Nanobody design against a TipAS antibiotic-recognition domain

The target is a TipAS antibiotic-recognition domain-containing protein from Calidithermus.

Target sequence: MKPLDELFREAGEAHHRAFAHAGGDDPQWPRWYAEYLHPRLQAYARRPLGREELAEWLARMGREVQGPGWPAQYARRFSEEYGRE

Starting nanobody binder, numbered sequentially along its chain: QVQLQESGGGLVQAGGSLRLSCAASGSIFSGFNLGWYRQAPGKQRELVAVIEEGEIEYADSVKGRFTISRDNAKNTVYLQMDSLRPEDTAVYYCNALTWDSPPKAYWGQGTQVTVSS

Structure prediction before any mutation:
């Protein structure tokens, strides 16, 4: 099972490829990330997560976390809020 | 915040050349995708060229005629446009896509390129 920060980094890289034609513009990015991450995050969570809950969490992370270190920060915060013991 | 300023547009005869420059201000992180897009009247904005960490992608319509390059020391991306054709007429936009989450896309104001026959 890959480190959680690598999973968030993977999601960011996938988003870059998917939105290259739009120059990276995606006002719906939390939903796009949530669709990508939803099947991949379940093993890291202590309970099942719905897509909408995950999208709302991602939107909050986008407001609260800045800078290129975001994959590690998302991983830390996800583990704190949803992680297994 | 990143702000982008294009320059180098103008009127040129078919077969001619132009070099576009885009200077970035503000903080630029390693791993940025930098690119050029264009929009002709009544059409959607389209990708022209993108450069990401040694990988370059061109639209098929410009391959062999346009060259994208970057100068990281000057925070500047260039588009060398050779063998220009009337169908290259468009507003050309510089784009920077940061490595943030959400990734932040910054756009310049655009520079007009007009190619006359």
């Amino acid at each position: 099972m890959k480190p959680l920060d690598e999973l968030f980094r993977e999601a960011g890289e996938a988003h870059h490829r998917a939105f290259a034609h739009a120059g990276g513009d995606d006002p719906q990015w939390p939903r796009w990330y949530a669709e990508y991450l939803h099947p991949r995050l379940q093993a890291y969570a202590r309970r099942p997560l719905g897509r909408e809950e995950l999208a709302e969490w991602l939107a909050r992370m986008g407001r609260e976390v800045q800078g290129p270190g975001w994959p590690a920060q998302y991983a830390r915060r996800f583990s704190e809020e949803y992680g297994r013991e | 915040q990143v702000q982008l300023q294009e320059s180098g547009g103008g009127l040129v005869q078919a077969g001619g050349s132009l070099r576009l420059s885009c200077a970035a201000s503000g903080s630029i992180f390693s791993g940025f995708n930098l690119g050029w897009y264009r929009q002709a009247p009544g059409k959607q904005r389209e990708l022209v060229a993108v450069i990401e960490e040694g990988e370059i992608e061109y639209a098929d319509s410009v391959k062999g005629r346009f060259t994208i390059s970057r100068d990281n020391a000057k925070n500047t991306v260039y588009l060398q446009m050779d063998s220009l054709r009337p169908e290259d007429t468009a507003v050309y936009y510089c784009n920077a896509l940061t490595w943030d989450s959400p990734p932040k896309a910054y756009w310049g104001q655009g520079t007009q390129v007009t190619v006359s026959s």

All structures and effects on binding here are computed, and none has been tested by experiment.

Step 1. Q: Would Asn33Ser in the binder's CDR1 change predicted binding relative to the template, the best design so far? A: Yes, it strengthens it. Asn33 only grazes target His16, and the smaller serine makes no lasting contact, so the contacts do not explain the gain. Ser33 joins the template.

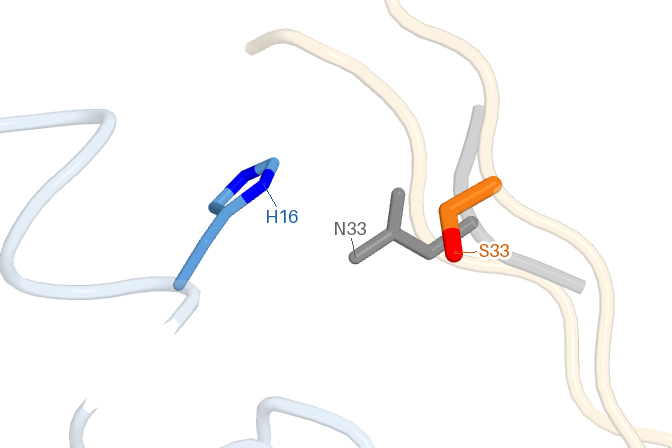
Asn33Ser beside target His16, with the old side chain gray, the new one orange and target residues blue. Only one of the repeated predictions is pictured each time, with dashes for its possible hydrogen bonds; the description keeps to bonds found in a majority of the models.

Step 2. Q: Does the Trp99Arg variant outperform the template? A: No, it is predicted to underperform. In CDR3, Trp99 lies against target Arg9, Gly12, Glu13, Pro68 and Trp70, and hydrogen-bonds to the Pro68 backbone. Arginine retains only a bond from its own backbone to target Trp70. A flexible, charged chain seems a poor substitute for the broad indole ring, and Trp99 stays.

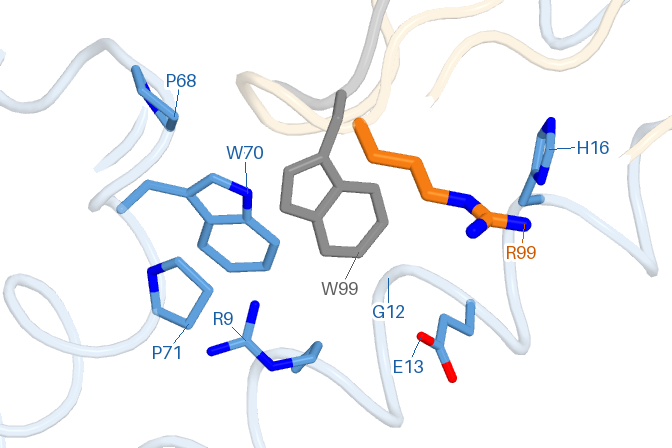
Trp99Arg among target Arg9, Gly12, Glu13, Pro68 and Trp70.

Step 3. Q: Is the variant with Ser30Tyr and Pro102Thr worse at binding than the template? A: Yes, it is modeled as worse. CDR1 position 30 makes no stable contact either way. In CDR3, Pro102 rests against target Trp29 and Gly62, whereas threonine meets target Trp70. Binder Ala105 reaches target Gly24, but binder Trp99 loses target Gly12, Pro68 and Trp70, suggesting a shifted loop. Neither replacement is kept.

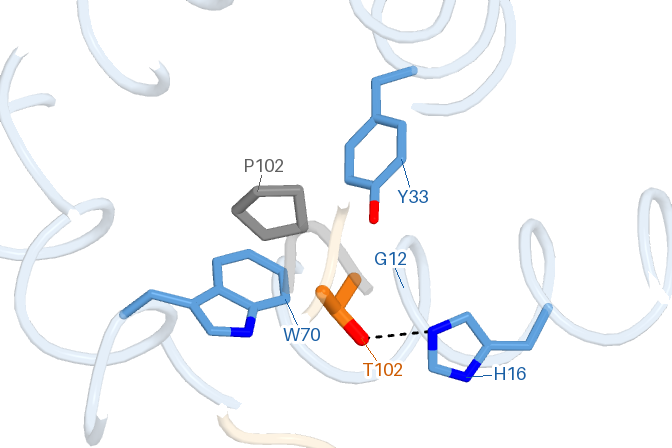
Pro102Thr near target Tyr33 and Trp70, with the old binder laid onto the new pose.

Step 4. Q: Does Asp100Ala reduce how well the binder holds the target? A: Yes, the predicted hold is greatly reduced. Asp100 in CDR3 touches target Gly67 and hydrogen-bonds to its backbone. Alanine's methyl group cannot make that bond, and the variant cannot be placed reliably on the target. The aspartate may help position CDR3, and it remains.

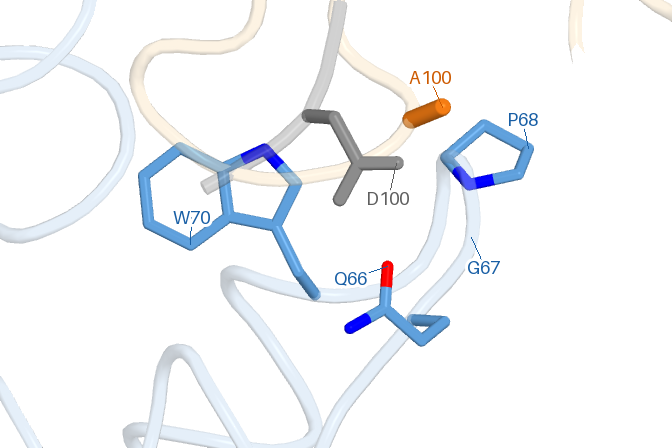
Asp100Ala beside target Gln66, Gly67, Pro68 and Trp70.

Step 5. Q: Suppose Ser30His and Pro102Ile were present. Would this become a poorer binder? A: Yes, a much poorer one is predicted. In the template, Ser30 has no regular target partner, while Pro102 sits against target Trp29 and Gly62. The variant finds no dependable binding arrangement. Losing proline's backbone restraint could be responsible, but the replacements are not separated, and both are dropped.

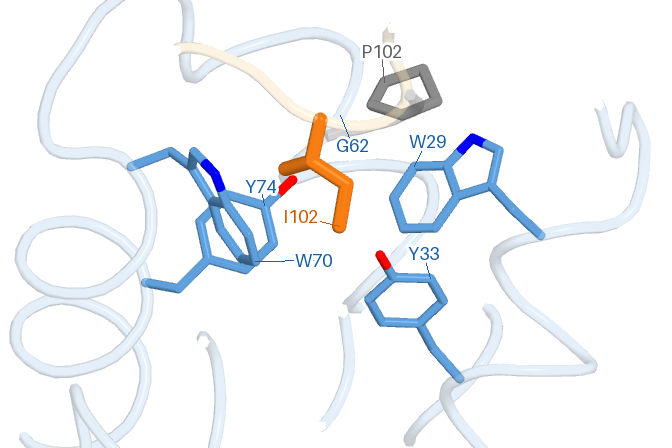
Pro102Ile among target Trp29, Tyr33, Gly62, Trp70 and Tyr74.

Step 6. Q: Would Pro103Arg leave the binder binding any differently from the template? A: Yes, more weakly in the model. Pro103 in CDR3 touches target His15. Arginine leans on target Trp29 instead, and binder Trp99 parts from target Pro68. The long, charged side chain may fit this spot awkwardly, so the template is unchanged.

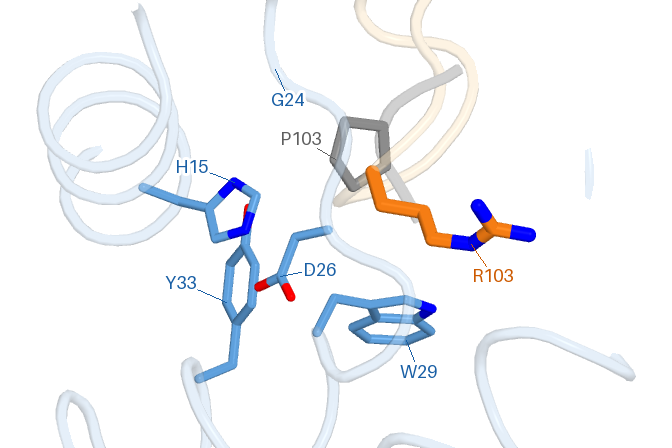
Pro103Arg near target His15, Asp26 and Trp29.

Step 7. Q: Does the Phe29Ser variant outperform the template? A: No, they are predicted to perform about alike. Phe29 in CDR1 touches target Pro68 in the starting design, but has no consistent contact in the current template, and neither does serine. The ring appears to contribute little here. With nothing gained, Phe29 stays.

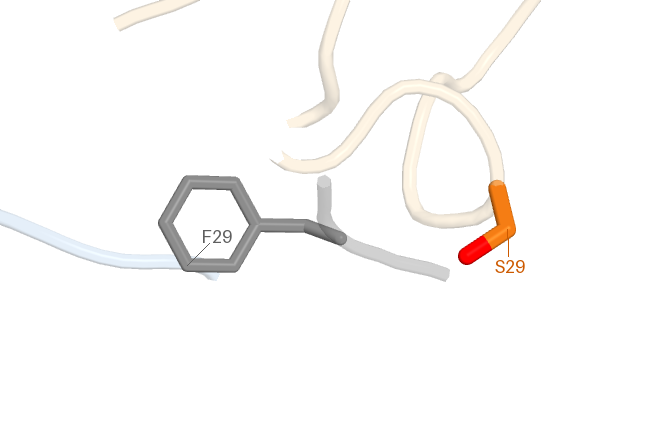
Phe29Ser, with the old binder laid onto the new pose and no target residue close enough to draw.

Step 8. Q: Is the variant with Ser30Trp and Asn95Ser worse at binding than the template? A: Yes, far worse by prediction. Ser30 lacks a steady partner, but Asn95 in CDR3 sits against target Gly23 and hydrogen-bonds to its backbone. The variant's placement is uncertain. Serine may be too short to reach that backbone, though the bulky tryptophan could also be responsible. Both are discarded.

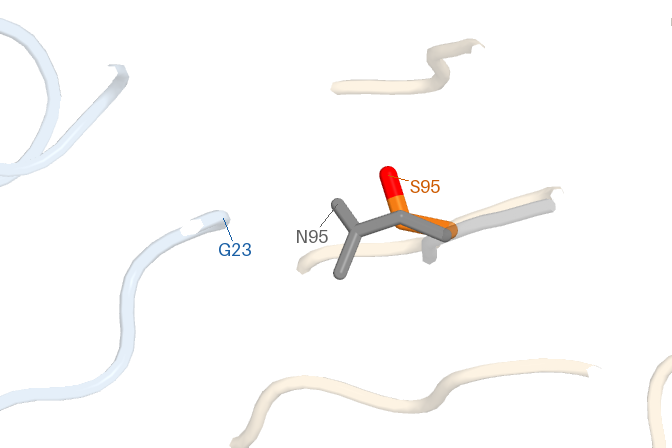
Asn95Ser beside target Gly23, with the variant laid onto the earlier design's pose.

Step 9. Q: Do Asp100Gly and Ser101Ala together loosen the binder's hold? A: Yes, the modeled hold is reduced. Position 100 exchanges its contact with target Gly67 for a backbone hydrogen bond to target Tyr33. Ser101 in CDR3 touches target Trp70 and Tyr74, bonding to Tyr74 through both backbone and hydroxyl. Alanine loses the hydroxyl bond while adding contact with target Trp29 and Tyr33, and binder Trp99 leaves target Pro68. The new contacts apparently do not cover the losses, and neither replacement is kept.

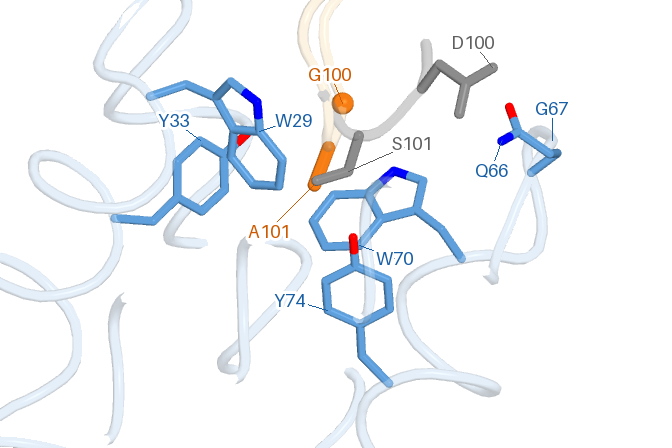
Asp100Gly and Ser101Ala near target Trp29, Tyr33, Gly67, Trp70 and Tyr74.

Step 10. Q: Suppose Ser101Ile and Pro103Met were present. Would this become a poorer binder? A: Yes, a far poorer one is expected. In the template, Ser101 hydrogen-bonds to target Tyr74 and Pro103 touches target His15. With larger, nonpolar side chains at both positions, no trustworthy complex emerges. Crowding is plausible but cannot be pinned on either replacement, and the template stands.

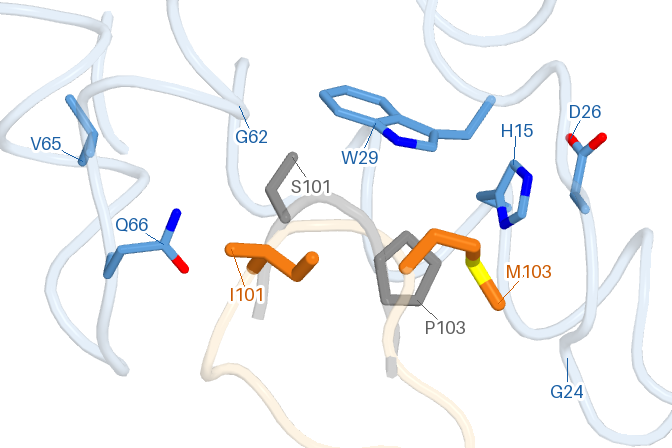
Ser101Ile and Pro103Met near target His15, Trp29, Val65 and Gln66.

Step 11. Q: Would Leu97Ile with Pro103Asn leave the binder binding any differently? A: Yes, more strongly in the model. In CDR3, Leu97 touches target His16 and Gly24, while isoleucine keeps only His16. Position 103 leaves target His15, and its new amide hydrogen-bonds to the backbone of target Asp26 and lies against target Trp29. Binder Trp99 loses target Pro68 but gains backbone-to-backbone bonds with target Gly69 and Trp70.

The new bonds may outweigh a possible repulsion as binder Glu53 approaches target Glu13. Neither replacement can take sole credit, and both enter the template.

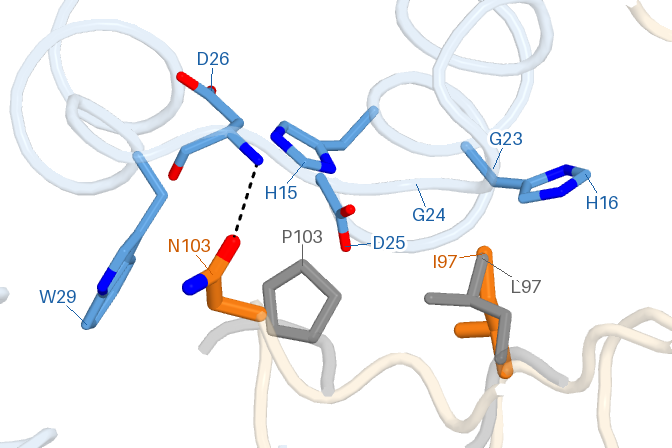
Leu97Ile and Pro103Asn near target His15, His16, Gly24, Asp26 and Trp29.

Step 12. Q: Does the Ser101Thr variant outperform the template? A: No, it is predicted to underperform. Ser101 now hydrogen-bonds through its backbone to target Trp70, which threonine merely brushes. Threonine retains a hydroxyl, so its extra methyl branch probably disturbs the close approach of the backbone. Ser101 stays.

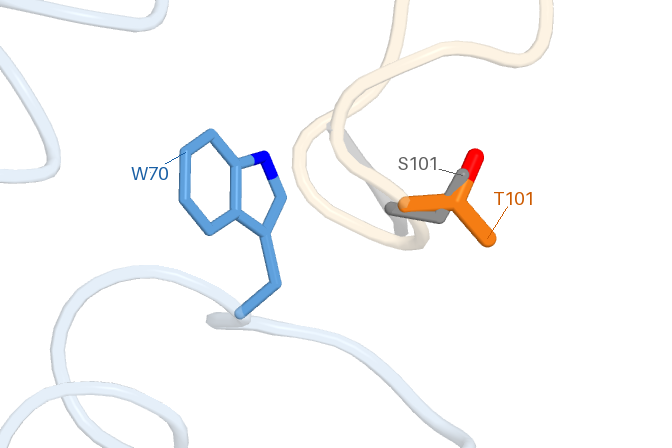
Ser101Thr beside target Trp70.

Step 13. Q: Is the Ser101Leu variant worse at binding than the template? A: Yes, it is computed to be much worse. Leucine gives up the backbone bond to target Trp70 and rests against target Gln66. Binder Phe29 and Ala105 pick up target Pro68 and Gly24, respectively, but binder Glu52 in CDR2 loses its hydrogen bond to target His16. The added bulk seems to shift the binder, and leucine is rejected.

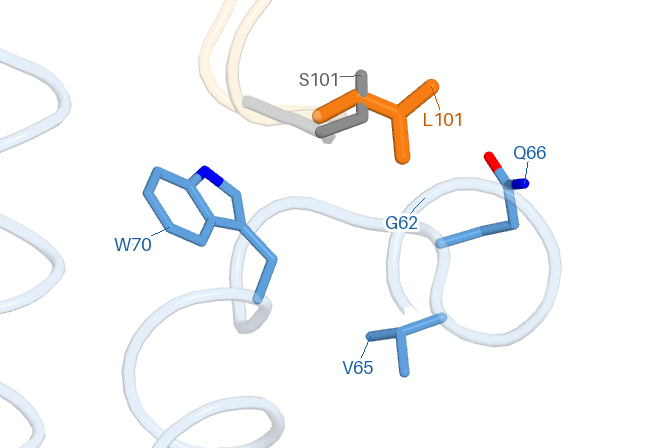
Ser101Leu among target Gly62, Val65, Gln66 and Trp70.

Step 14. Q: Does Pro102Ser weaken the binder's hold? A: Yes, the predicted hold is reduced. Pro102 now nestles among target Trp29, Tyr33, Trp70 and Tyr74, with a backbone bond to Tyr33. Serine loses Trp29 but adds a hydrogen bond to Tyr74. Binder Asp100 and Ala105 gain contacts, yet binder Trp99 loses its backbone bonds and binder Glu52 its bond to target His16. Proline likely both fills the aromatic pocket and shapes the loop, and it remains.

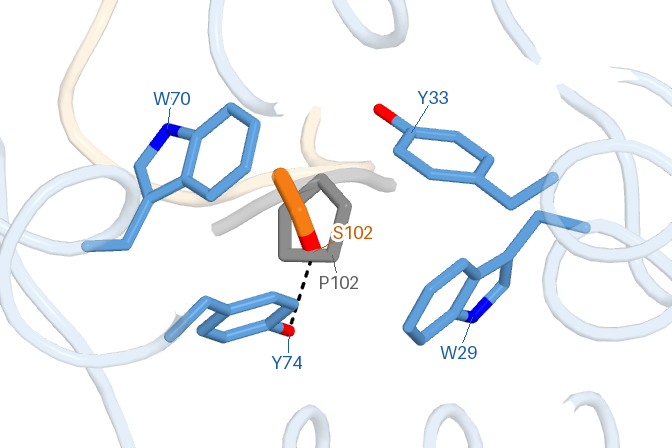
Pro102Ser among target Trp29, Tyr33, Trp70 and Tyr74.

Step 15. Q: Suppose Trp99Tyr were present. Would this become a poorer binder? A: Yes, a poorer one in the model. Trp99 spans target Arg9, Glu13, Trp70 and Pro71, with backbone bonds to Gly69 and Trp70. Tyrosine keeps only a backbone bond to Trp70, and binder Glu52 again loses its bond to target His16. Since arginine also falls short, the site appears to favor the full breadth of the indole. Trp99 stays.

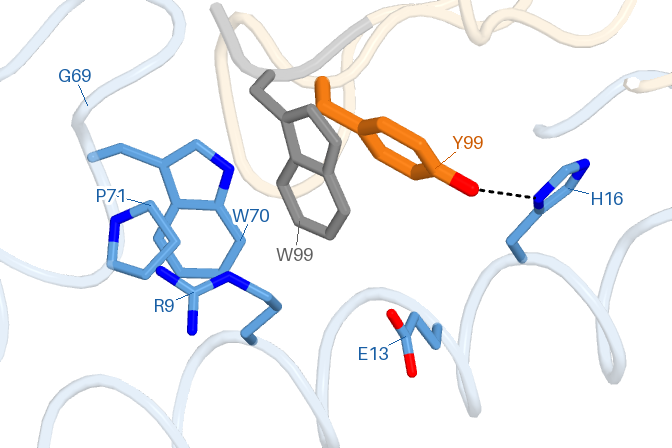
Trp99Tyr near target Arg9, Glu13, Gly69, Trp70 and Pro71.

Step 16. Q: Would Ser101Leu with Asn103Pro leave the binder binding any differently? A: Yes, far more weakly by prediction. The template's Ser101 bonds to target Trp70 and its Asn103 to target Asp26, whereas the variant has no reliable placement. Leucine alone already carries a large penalty, so this says little about restoring proline. Neither replacement is kept.

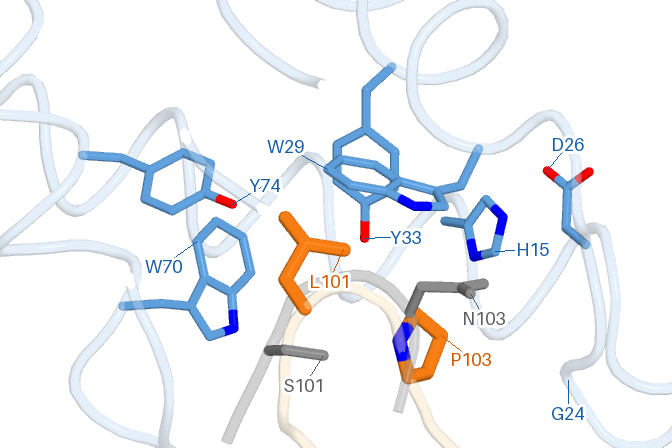
Ser101Leu and Asn103Pro near target Asp26, Trp29, Tyr33 and Trp70.

Step 17. Q: Does the variant with Phe32Asn and Pro102Val outperform the template? A: No, it is predicted to underperform by a wide margin. Phe32 in CDR1 lies against target His16, a contact asparagine does not sustain. Valine keeps proline's aromatic neighbors but not its backbone bond to target Tyr33. Binder Asp100 gains a backbone bond to target Gly67, while binder Trp99 loses its backbone bonds and its contact with target Pro71. Either replacement could be responsible, and both are dropped.

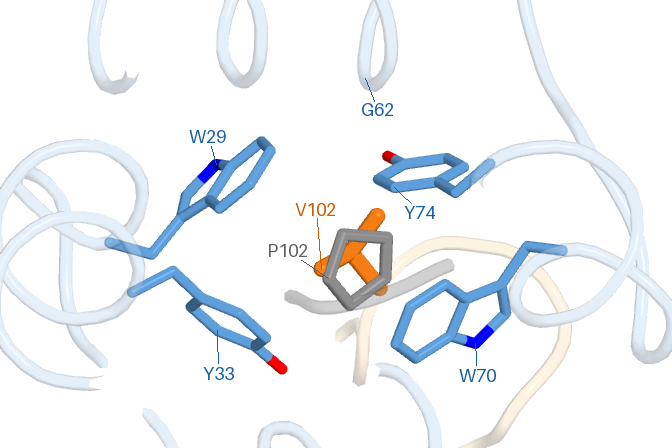
Pro102Val among target Trp29, Tyr33, Trp70 and Tyr74.

Step 18. Q: Is the Ala105Gly variant worse at binding than the template? A: No, it is modeled as better. Ala105 in CDR3 only skims target Gly23, Gly24 and Asp25, whereas glycine hydrogen-bonds through its backbone to Asp25. Removing the methyl group may let the chain settle closer.

Binder Phe32 also reaches target Arg17, and binder Glu52 trades its bond with target His16 for a salt bridge to Arg17. Binder Pro102 loses target Tyr74 but gains a backbone bond to target His15. Gly105 joins the template.

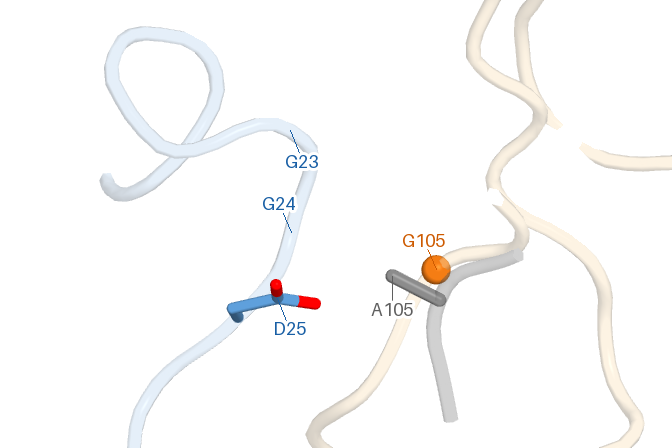
Ala105Gly beside target Gly23, Gly24 and Asp25.

The best design overall carries Asn33Ser, Leu97Ile, Pro103Asn and Ala105Gly. Its interface is modeled with confidence, and it is predicted to bind far better than the starting nanobody.

Final sequence: QVQLQESGGGLVQAGGSLRLSCAASGSIFSGFSLGWYRQAPGKQRELVAVIEEGEIEYADSVKGRFTISRDNAKNTVYLQMDSLRPEDTAVYYCNAITWDSPNKGYWGQGTQVTVSS

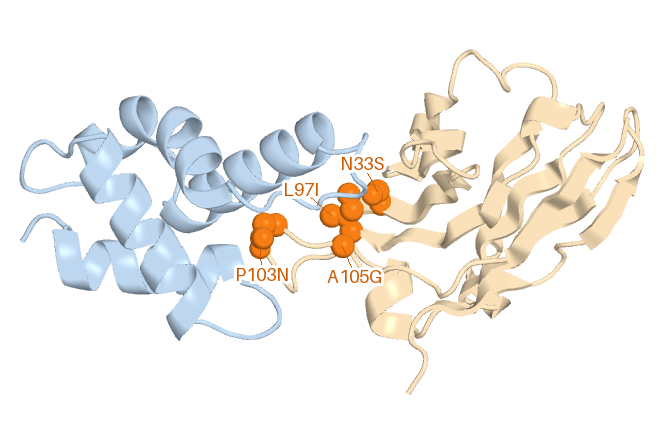
The final complex, with the target pale blue, the binder pale orange and side chains that differ from the start as orange spheres.

The predictions favor a binder whose CDR3 carries most of the interface. They favor tryptophan at 99, spanning the target's Arg9 to His16 helix and its Trp70 and Pro71. Aspartate suits position 100, although it has no steady contact in the final model. Position 101 prefers a small serine, and 102 a proline among target Trp29, Tyr33 and Trp70.

Along the target's Ala20 to Asp26 loop, the favored pattern is close approach and hydrogen bonding, from binder Asn95, Asn103 and Gly105 and framework Tyr37 and Trp107. Binder Ile97 and Phe32 supply nonpolar surface against target His16, and binder Glu52 offers a negative charge to target Arg17. Several of these residues change only in pairs or not at all, so their individual worth is uncertain.

The predictions argue against arginine or tyrosine at 99, removing the carboxylate at 100, added bulk at 101, replacing proline at 102, and arginine at 103.